# Mutating a minibinder against a DsrE family protein

Target, a DsrE family protein: MEHHAGKKLVVLWTSGEKITAMNMVMLYCLNSKLKGWWDEVTLLVWGASTGLLAEDGEIQTYLSTLQEAGVEVIACKKCAENLGAAEKLENLGVKVFYTGQYLTEKIQSGHKILSV

Starting binder: QSDREEARHLFRIAEQFYAWDGDYSPEVLKFFIRIFRKAKKRFEANGNAEAARMMQRLIDSFEREYRRLNQ

A model of the two together, with the target as the first chain:
């Protein structure tokens, strides 16, 4: 495992609350990436956040802004399928797959994890 | 969402970023200028002149601030 993982962040985004998404989750992802505080920032959509991302146009504009800044956005396939949102998220450029092993491997490799 | 809604959302995102940090770095300003330019091109291609003008006003404002910070 690489010591370089200490500057790599995964933000596990579970909350479906829009004020938190706009004012903390997506703001921090964008700000920290643009200012070089992290070498890599990944936003992992897992849970109620899936529904918010799939349905809210303002959140979707923020998503596009994050992707332009180089924030990787991925989503849990099971959550997306359960909500009927998998195709919608894929059309927004979100990579949708079974993310349990992914998260485990990132934690074990020393990536920093922020859960919201 | 309509182009006009997207333009307002982009403005709010950029304004939120400034309001939280109280600081526009040259890198952040250039990033948002790029975002606004890309959106403007899409809105022009769609025939949405009003939305394109909204983007141009934001571009002009951010470019003025960028020049001020680099003096």
């Amino acid at each position: 495992m690489e010591h370089h993982a200490g500057k790599k962040l995964v933000v596990l985004w579970t909350s479906g609350e829009k004020i938190t998404a706009m004012n903390m989750v997506m703001l921090y992802c964008l700000n920290s990436k643009l200012k070089g505080w992290w070498d890599e920032v990944t936003l992992l959509v897992w849970g109620a956040s899936t529904g918010l991302l799939a349905e809210d146009g303002e959140i979707q504009t923020y998503l596009s802004t994050l992707q332009e800044a180089g924030v990787e956005v991925i989503a849990c396939k099971k959550c997306a399928e359960n909500l009927g949102a998998a195709e919608k998220l894929e059309n927004l450029g979100v990579k949708v797959f079974y993310t349990g092993q992914y998260l485990t491997e990132k934690i074990q490799s020393g990536h920093k994890i922020l859960s919201v | 969402q309509s182009d006009r809604e997207e333009a307002r959302h982009l403005f709010r995102i950029a304004e939120q970023f400034y309001a939280w940090d109280g600081d526009y770095s040259p890198e952040v300003l250039k990033f948002f200028i790029r975002i606004f330019r890309k959106a403007k091109k899409r809105f022009e291609a769609n025939g949405n002149a009003e939305a394109a003008r909204m983007m141009q006003r934001l571009i002009d404002s951010f470019e003025r601030e960028y020049r001020r910070l680099n003096q």

All structures and outcomes here are computed predictions, not measurements.

## Trial 1: E27K

Binder E27, in helix 2, only grazes target L34. E27K is predicted to leave the binder about as potent as the starting design. K27 finds no steady partner, which probably explains why reversing the charge matters little. The mutation is dropped.

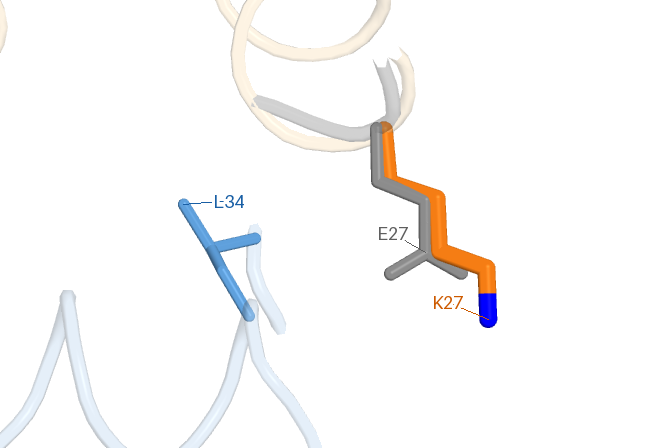
E27K beside target L34, with the old side chain gray, the new one orange and target residues blue. Only one of the repeated predictions is pictured each time, with dashes for its possible hydrogen bonds; a bond that most other predictions lack is treated as absent in the text.

## Trial 2: E6L

Binder E6, in helix 1, brushes target T61. For predicted binding, E6L is inconsequential and is not kept. L6 stays just as peripheral, apparently burying little of its hydrophobic surface, though binder H9 gains a hydrogen bond to T61.

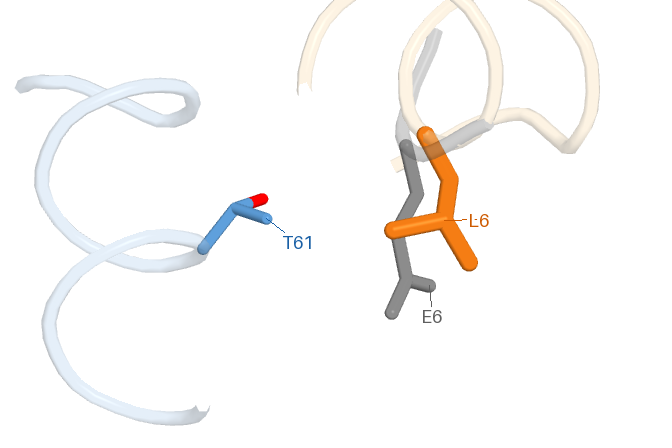
E6L beside target T61.

## Trial 3: Q1R

The binder's N-terminal Q1 rests on target G57 and hydrogen-bonds to T61. Q1R leaves the modelled complex about as stable, so Q1 stays. R1 holds no steady contact, but binder H9 picks up a hydrogen bond to T61, perhaps compensating.

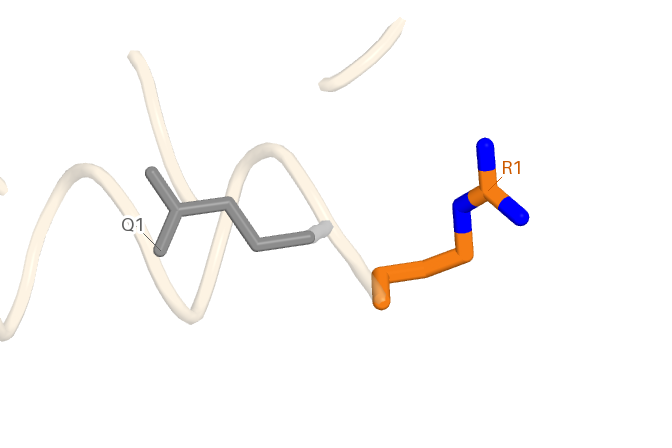
Q1R, with the old binder laid onto the new pose.

## Trial 4: F31Y and R34P

In helix 2, binder F31 lies against target L30, L34, T65, E68 and A69, while binder R34 forms a salt bridge with E68. Following these mutations, the binder is expected to bind far more weakly, and both are dropped.

Y31 keeps most of the packing and hydrogen-bonds to the backbone of T65 and A69, but P34 loses the bridge. Proline may also distort the helix, and the tyrosine hydroxyl may suit this largely nonpolar patch poorly. Their effects cannot be separated.

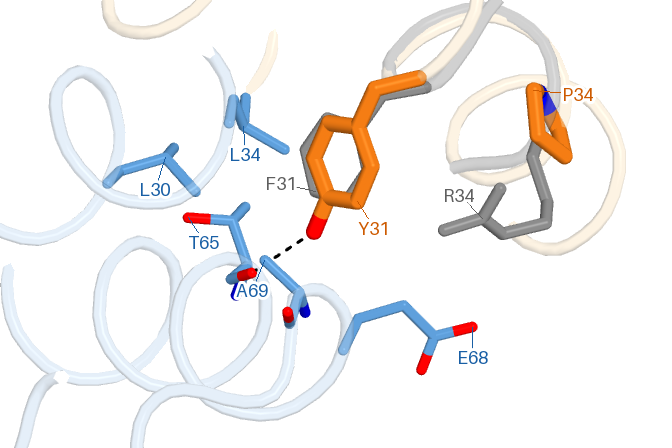
F31Y and R34P with target L30, L34, T65, E68 and A69.

## Trial 5: D23W and F31M

Binder loop residue D23 skims target K35, and binder F31 covers the patch around target L30 and L34. The mutations make the binder less potent in the prediction, and neither is kept.

W23 has no steady contact, and M31 reaches only target L34 and A69. Binder F17 shifts from target L27 to L34. Thinner coverage of the patch is a plausible cause, though D23W may contribute.

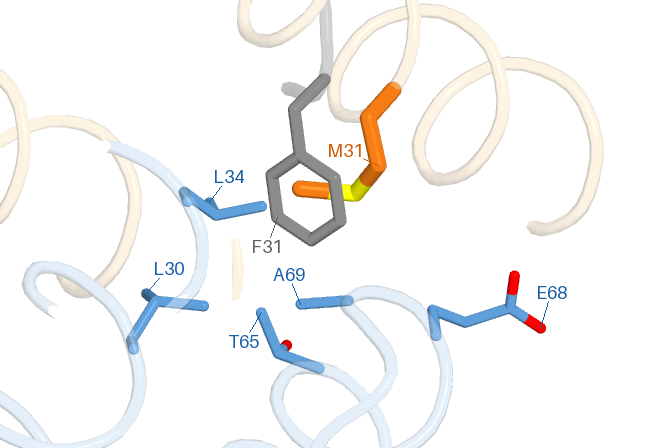
F31M with target L30, L34, T65, E68 and A69.

## Trial 6: F17V

Binder F17, in helix 1, presses against target L27, L30 and N31. F17V benefits predicted binding and gives the best design so far.

V17 retains L27 and L30. Binder F32 now reaches target T65, while binder Q16 loses its hydrogen bond to the target M22 backbone. A smaller hydrophobic side chain may let the helices settle more comfortably against the target.

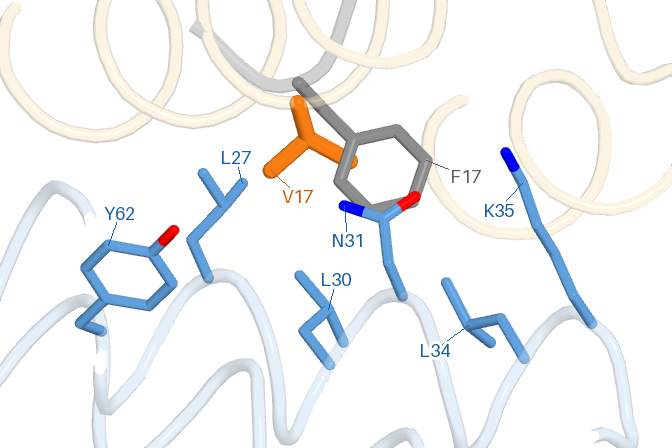
F17V with target L27, L30, N31, L34, K35 and Y62.

## Trial 7: H9L

Binder H9, in helix 1, leans on target E58 and T61. With H9L, the computed stability of the complex is essentially unchanged, so H9 stays.

L9 touches the same residues, suggesting that this packing does not require histidine. Binder Q1 and I13 lose packing against target G57 and T61, respectively, and binder R12 loses its salt bridge to E58, without evident cost.

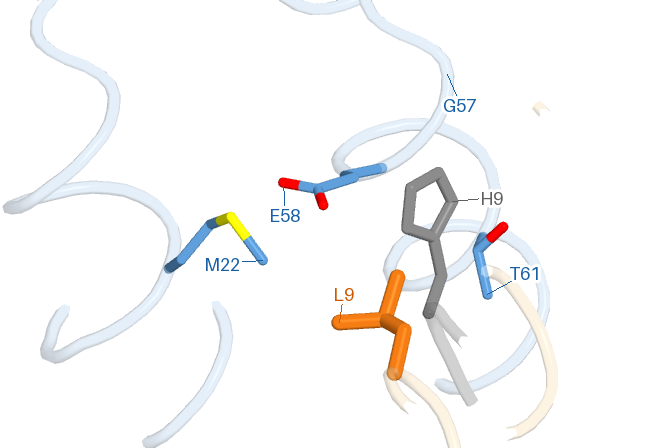
H9L with target M22, G57, E58 and T61.

## Trial 8: H9R

Binder H9, still against target E58 and T61, now becomes arginine. The binder is predicted to bind about as strongly as before, and H9R is dropped.

R9 keeps those contacts and adds packing and a backbone hydrogen bond at target G57. Binder E6 and Q16 gain hydrogen bonds, while binder Q1 and F32 lose some packing. The new polar contacts may merely replace bonds to water.

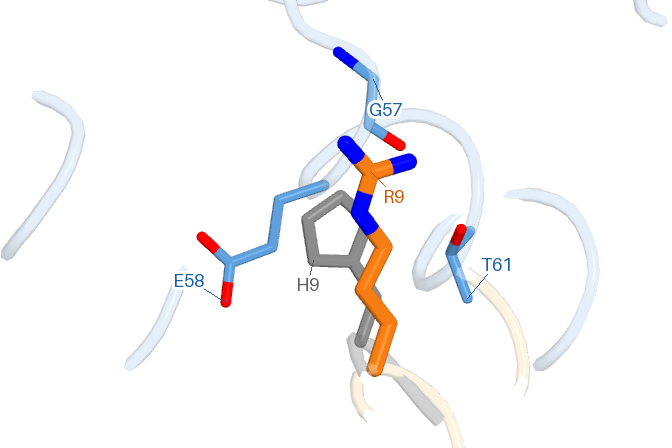
H9R with target G57, E58 and T61.

## Trial 9: F31V and I35A

In helix 2, binder F31 spans target L30, L34, T65, E68 and A69, and binder I35 rests on E68. The pair renders the modelled binder far less potent than the best design so far and is discarded.

V31 misses L30 and T65, A35 hardly reaches E68, and binder V17 loses target L27. Shrinking both side chains probably leaves the interface underfilled, though each one's share is unknown.

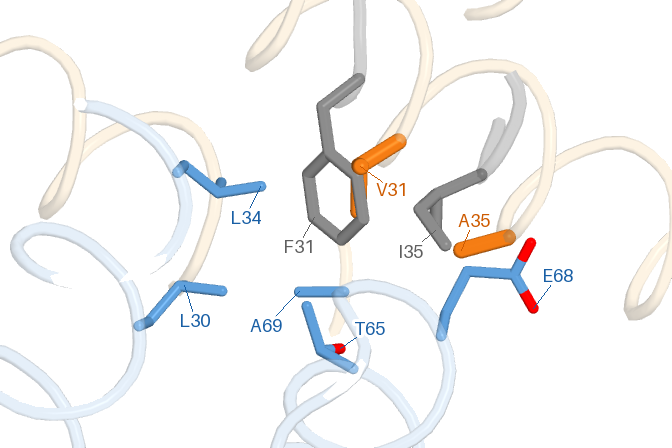
F31V and I35A with target L30, L34, T65, E68 and A69.

## Trial 10: H9L and Q16A

In helix 1, binder H9 contacts target E58 and T61, while binder Q16 hydrogen-bonds to target N23 and Y62 and touches L27. The pair makes little difference to predicted binding and is not kept.

L9 and A16 preserve their positions' packing, but the glutamine's hydrogen bonds vanish, as does some packing by binder Q1, I13 and V17. The contacts do not explain why this is tolerated.

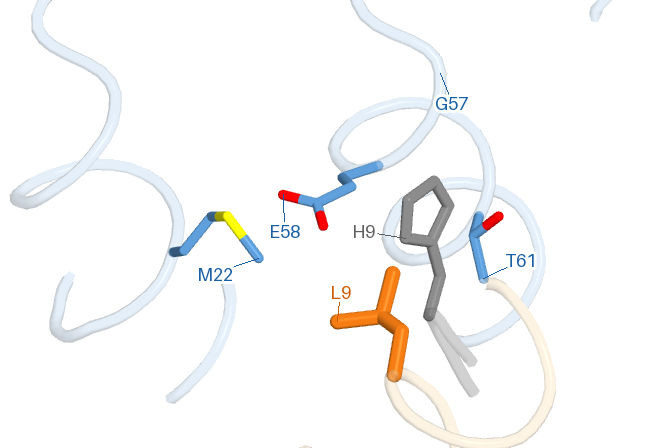
H9L with target M22, G57, E58 and T61.

## Trial 11: V28E

Binder V28, in helix 2, sits against target L34 and K35. V28E stabilizes the modelled complex and joins F17V in the best design so far.

E28 still touches L34 and forms a salt bridge with K35, a charge pairing that likely drives the gain. Binder Q16 regains its bond to the target M22 backbone, and binder I13 and W20 add packing, while V17 and F32 lose some.

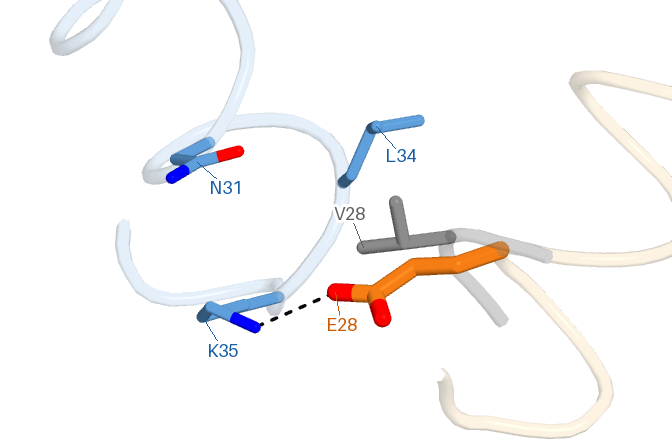
V28E with target N31, L34 and K35.

## Trial 12: F32L and R34W

In helix 2, binder F32 now only grazes target L30, and binder R34 pairs with target E68. After these mutations, binding is expected to be far weaker, and both are dropped.

L32 has no steady target contact, and W34 lies against E68 without complementing its charge. As in trial 4, losing the salt bridge is a likely cause, but F32L could also disturb the binder's own packing.

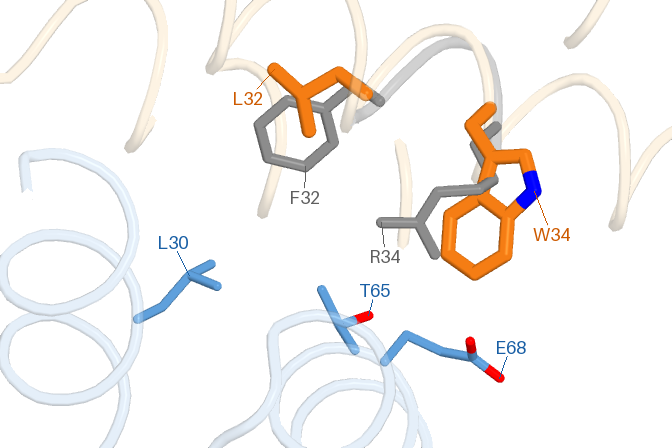
R34W and F32L with target L30, T65 and E68.

## Trial 13: H9L and Q16A

This pair returns with V28E in place. Binder H9 touches target E58 and T61. Binder Q16 hydrogen-bonds to target N23, Y62 and the M22 backbone, and rests against L27 and Y62. The mutations lower predicted potency and are discarded.

L9 keeps its position's contacts, but A16 retains only L27. Binder Q1 loses target G57 and binder R12 its bridge to E58, although binder D21 adds packing against target K35. Q16 is more engaged than in trial 10, which may explain the cost, but Q16A is not isolated.

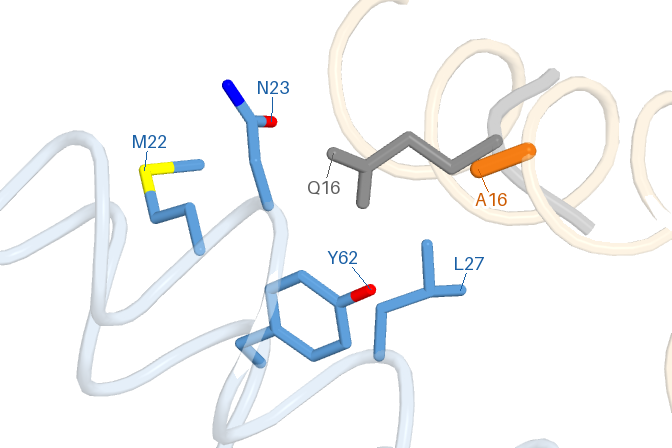
Q16A with target M22, N23, L27 and Y62.

## Trial 14: E27K

Binder E27 now has no steady target contact. For computed binding, E27K is again inconsequential and is not kept. K27 hydrogen-bonds to the target L34 backbone, a contact perhaps too exposed to add much.

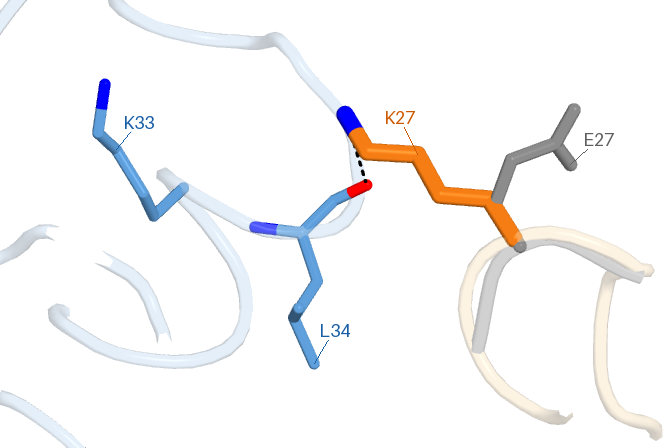
E27K with target K33 and L34.

## Trial 15: W20E and E27K

Binder W20, in helix 1, lies against target Y28, N31, K35 and W37, while binder E27 has no steady target partner. Together the mutations stabilize the predicted complex, and both enter the best design so far.

E20 touches K35 and W37, and K27 only brushes target K33 and L34. Since E27K alone is neutral, W20E probably supplies the gain, though the two may cooperate. Negative charge near K35 may help even without a salt bridge.

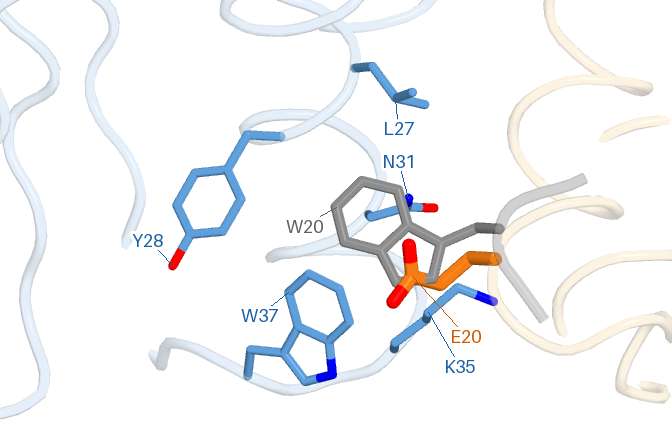
W20E with target L27, Y28, N31, K35 and W37.

## Trial 16: H9A

Binder H9 still rests on target E58 and T61. Following H9A, predicted binding is about as strong as before, so H9 stays. A9 touches only T61. Together with H9L and H9R, this suggests that the side chain here contributes little.

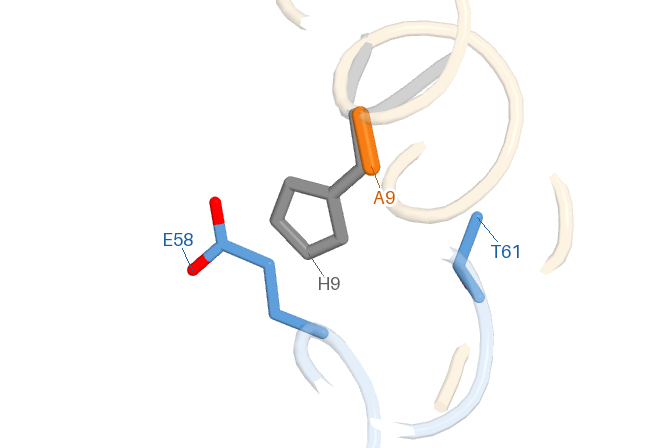
H9A with target E58 and T61.

## Final design: F17V, W20E, E27K and V28E

The best design overall, predicted to bind far better than the start: QSDREEARHLFRIAEQVYAEDGDYSPKELKFFIRIFRKAKKRFEANGNAEAARMMQRLIDSFEREYRRLNQ

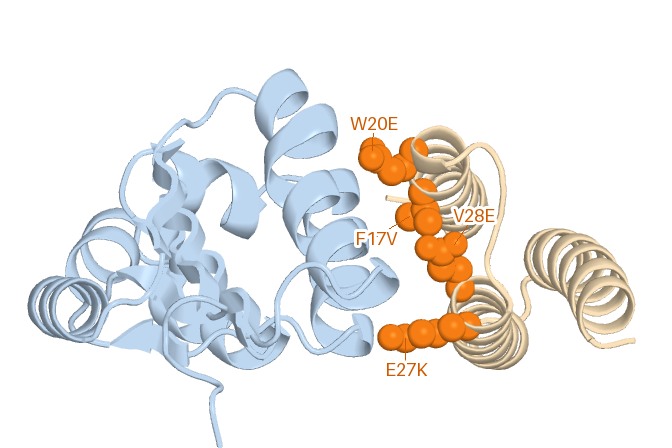
The final complex, with the target pale blue, the binder pale orange and the side chains that differ from the start as orange spheres.

## What this target wants from a binder

The predictions favor hydrophobic cover over target L30 and L34, with a small valine at binder position 17 and phenylalanine at 31. Binder F32 and I35 extend the packing, and binder L10 and I13 cover the area around target T61.

They also favor complementary charges: acidic binder residues at 20, 21 and 28 around target K35, and basic binder R34 and K38 facing target E68. Binder Q16 supplies hydrogen bonds to target M22, N23 and Y62 and seems worth keeping once E28 is present. Binder positions 1, 6, 9 and 27 tolerate the single mutations tried, and extra hydrogen bonds there bring no clear gain.

The predictions argue against replacing binder F31, shrinking it together with I35, or exchanging R34 for proline or tryptophan. Each of these warnings rests on paired mutations, so the individual costs remain inferred.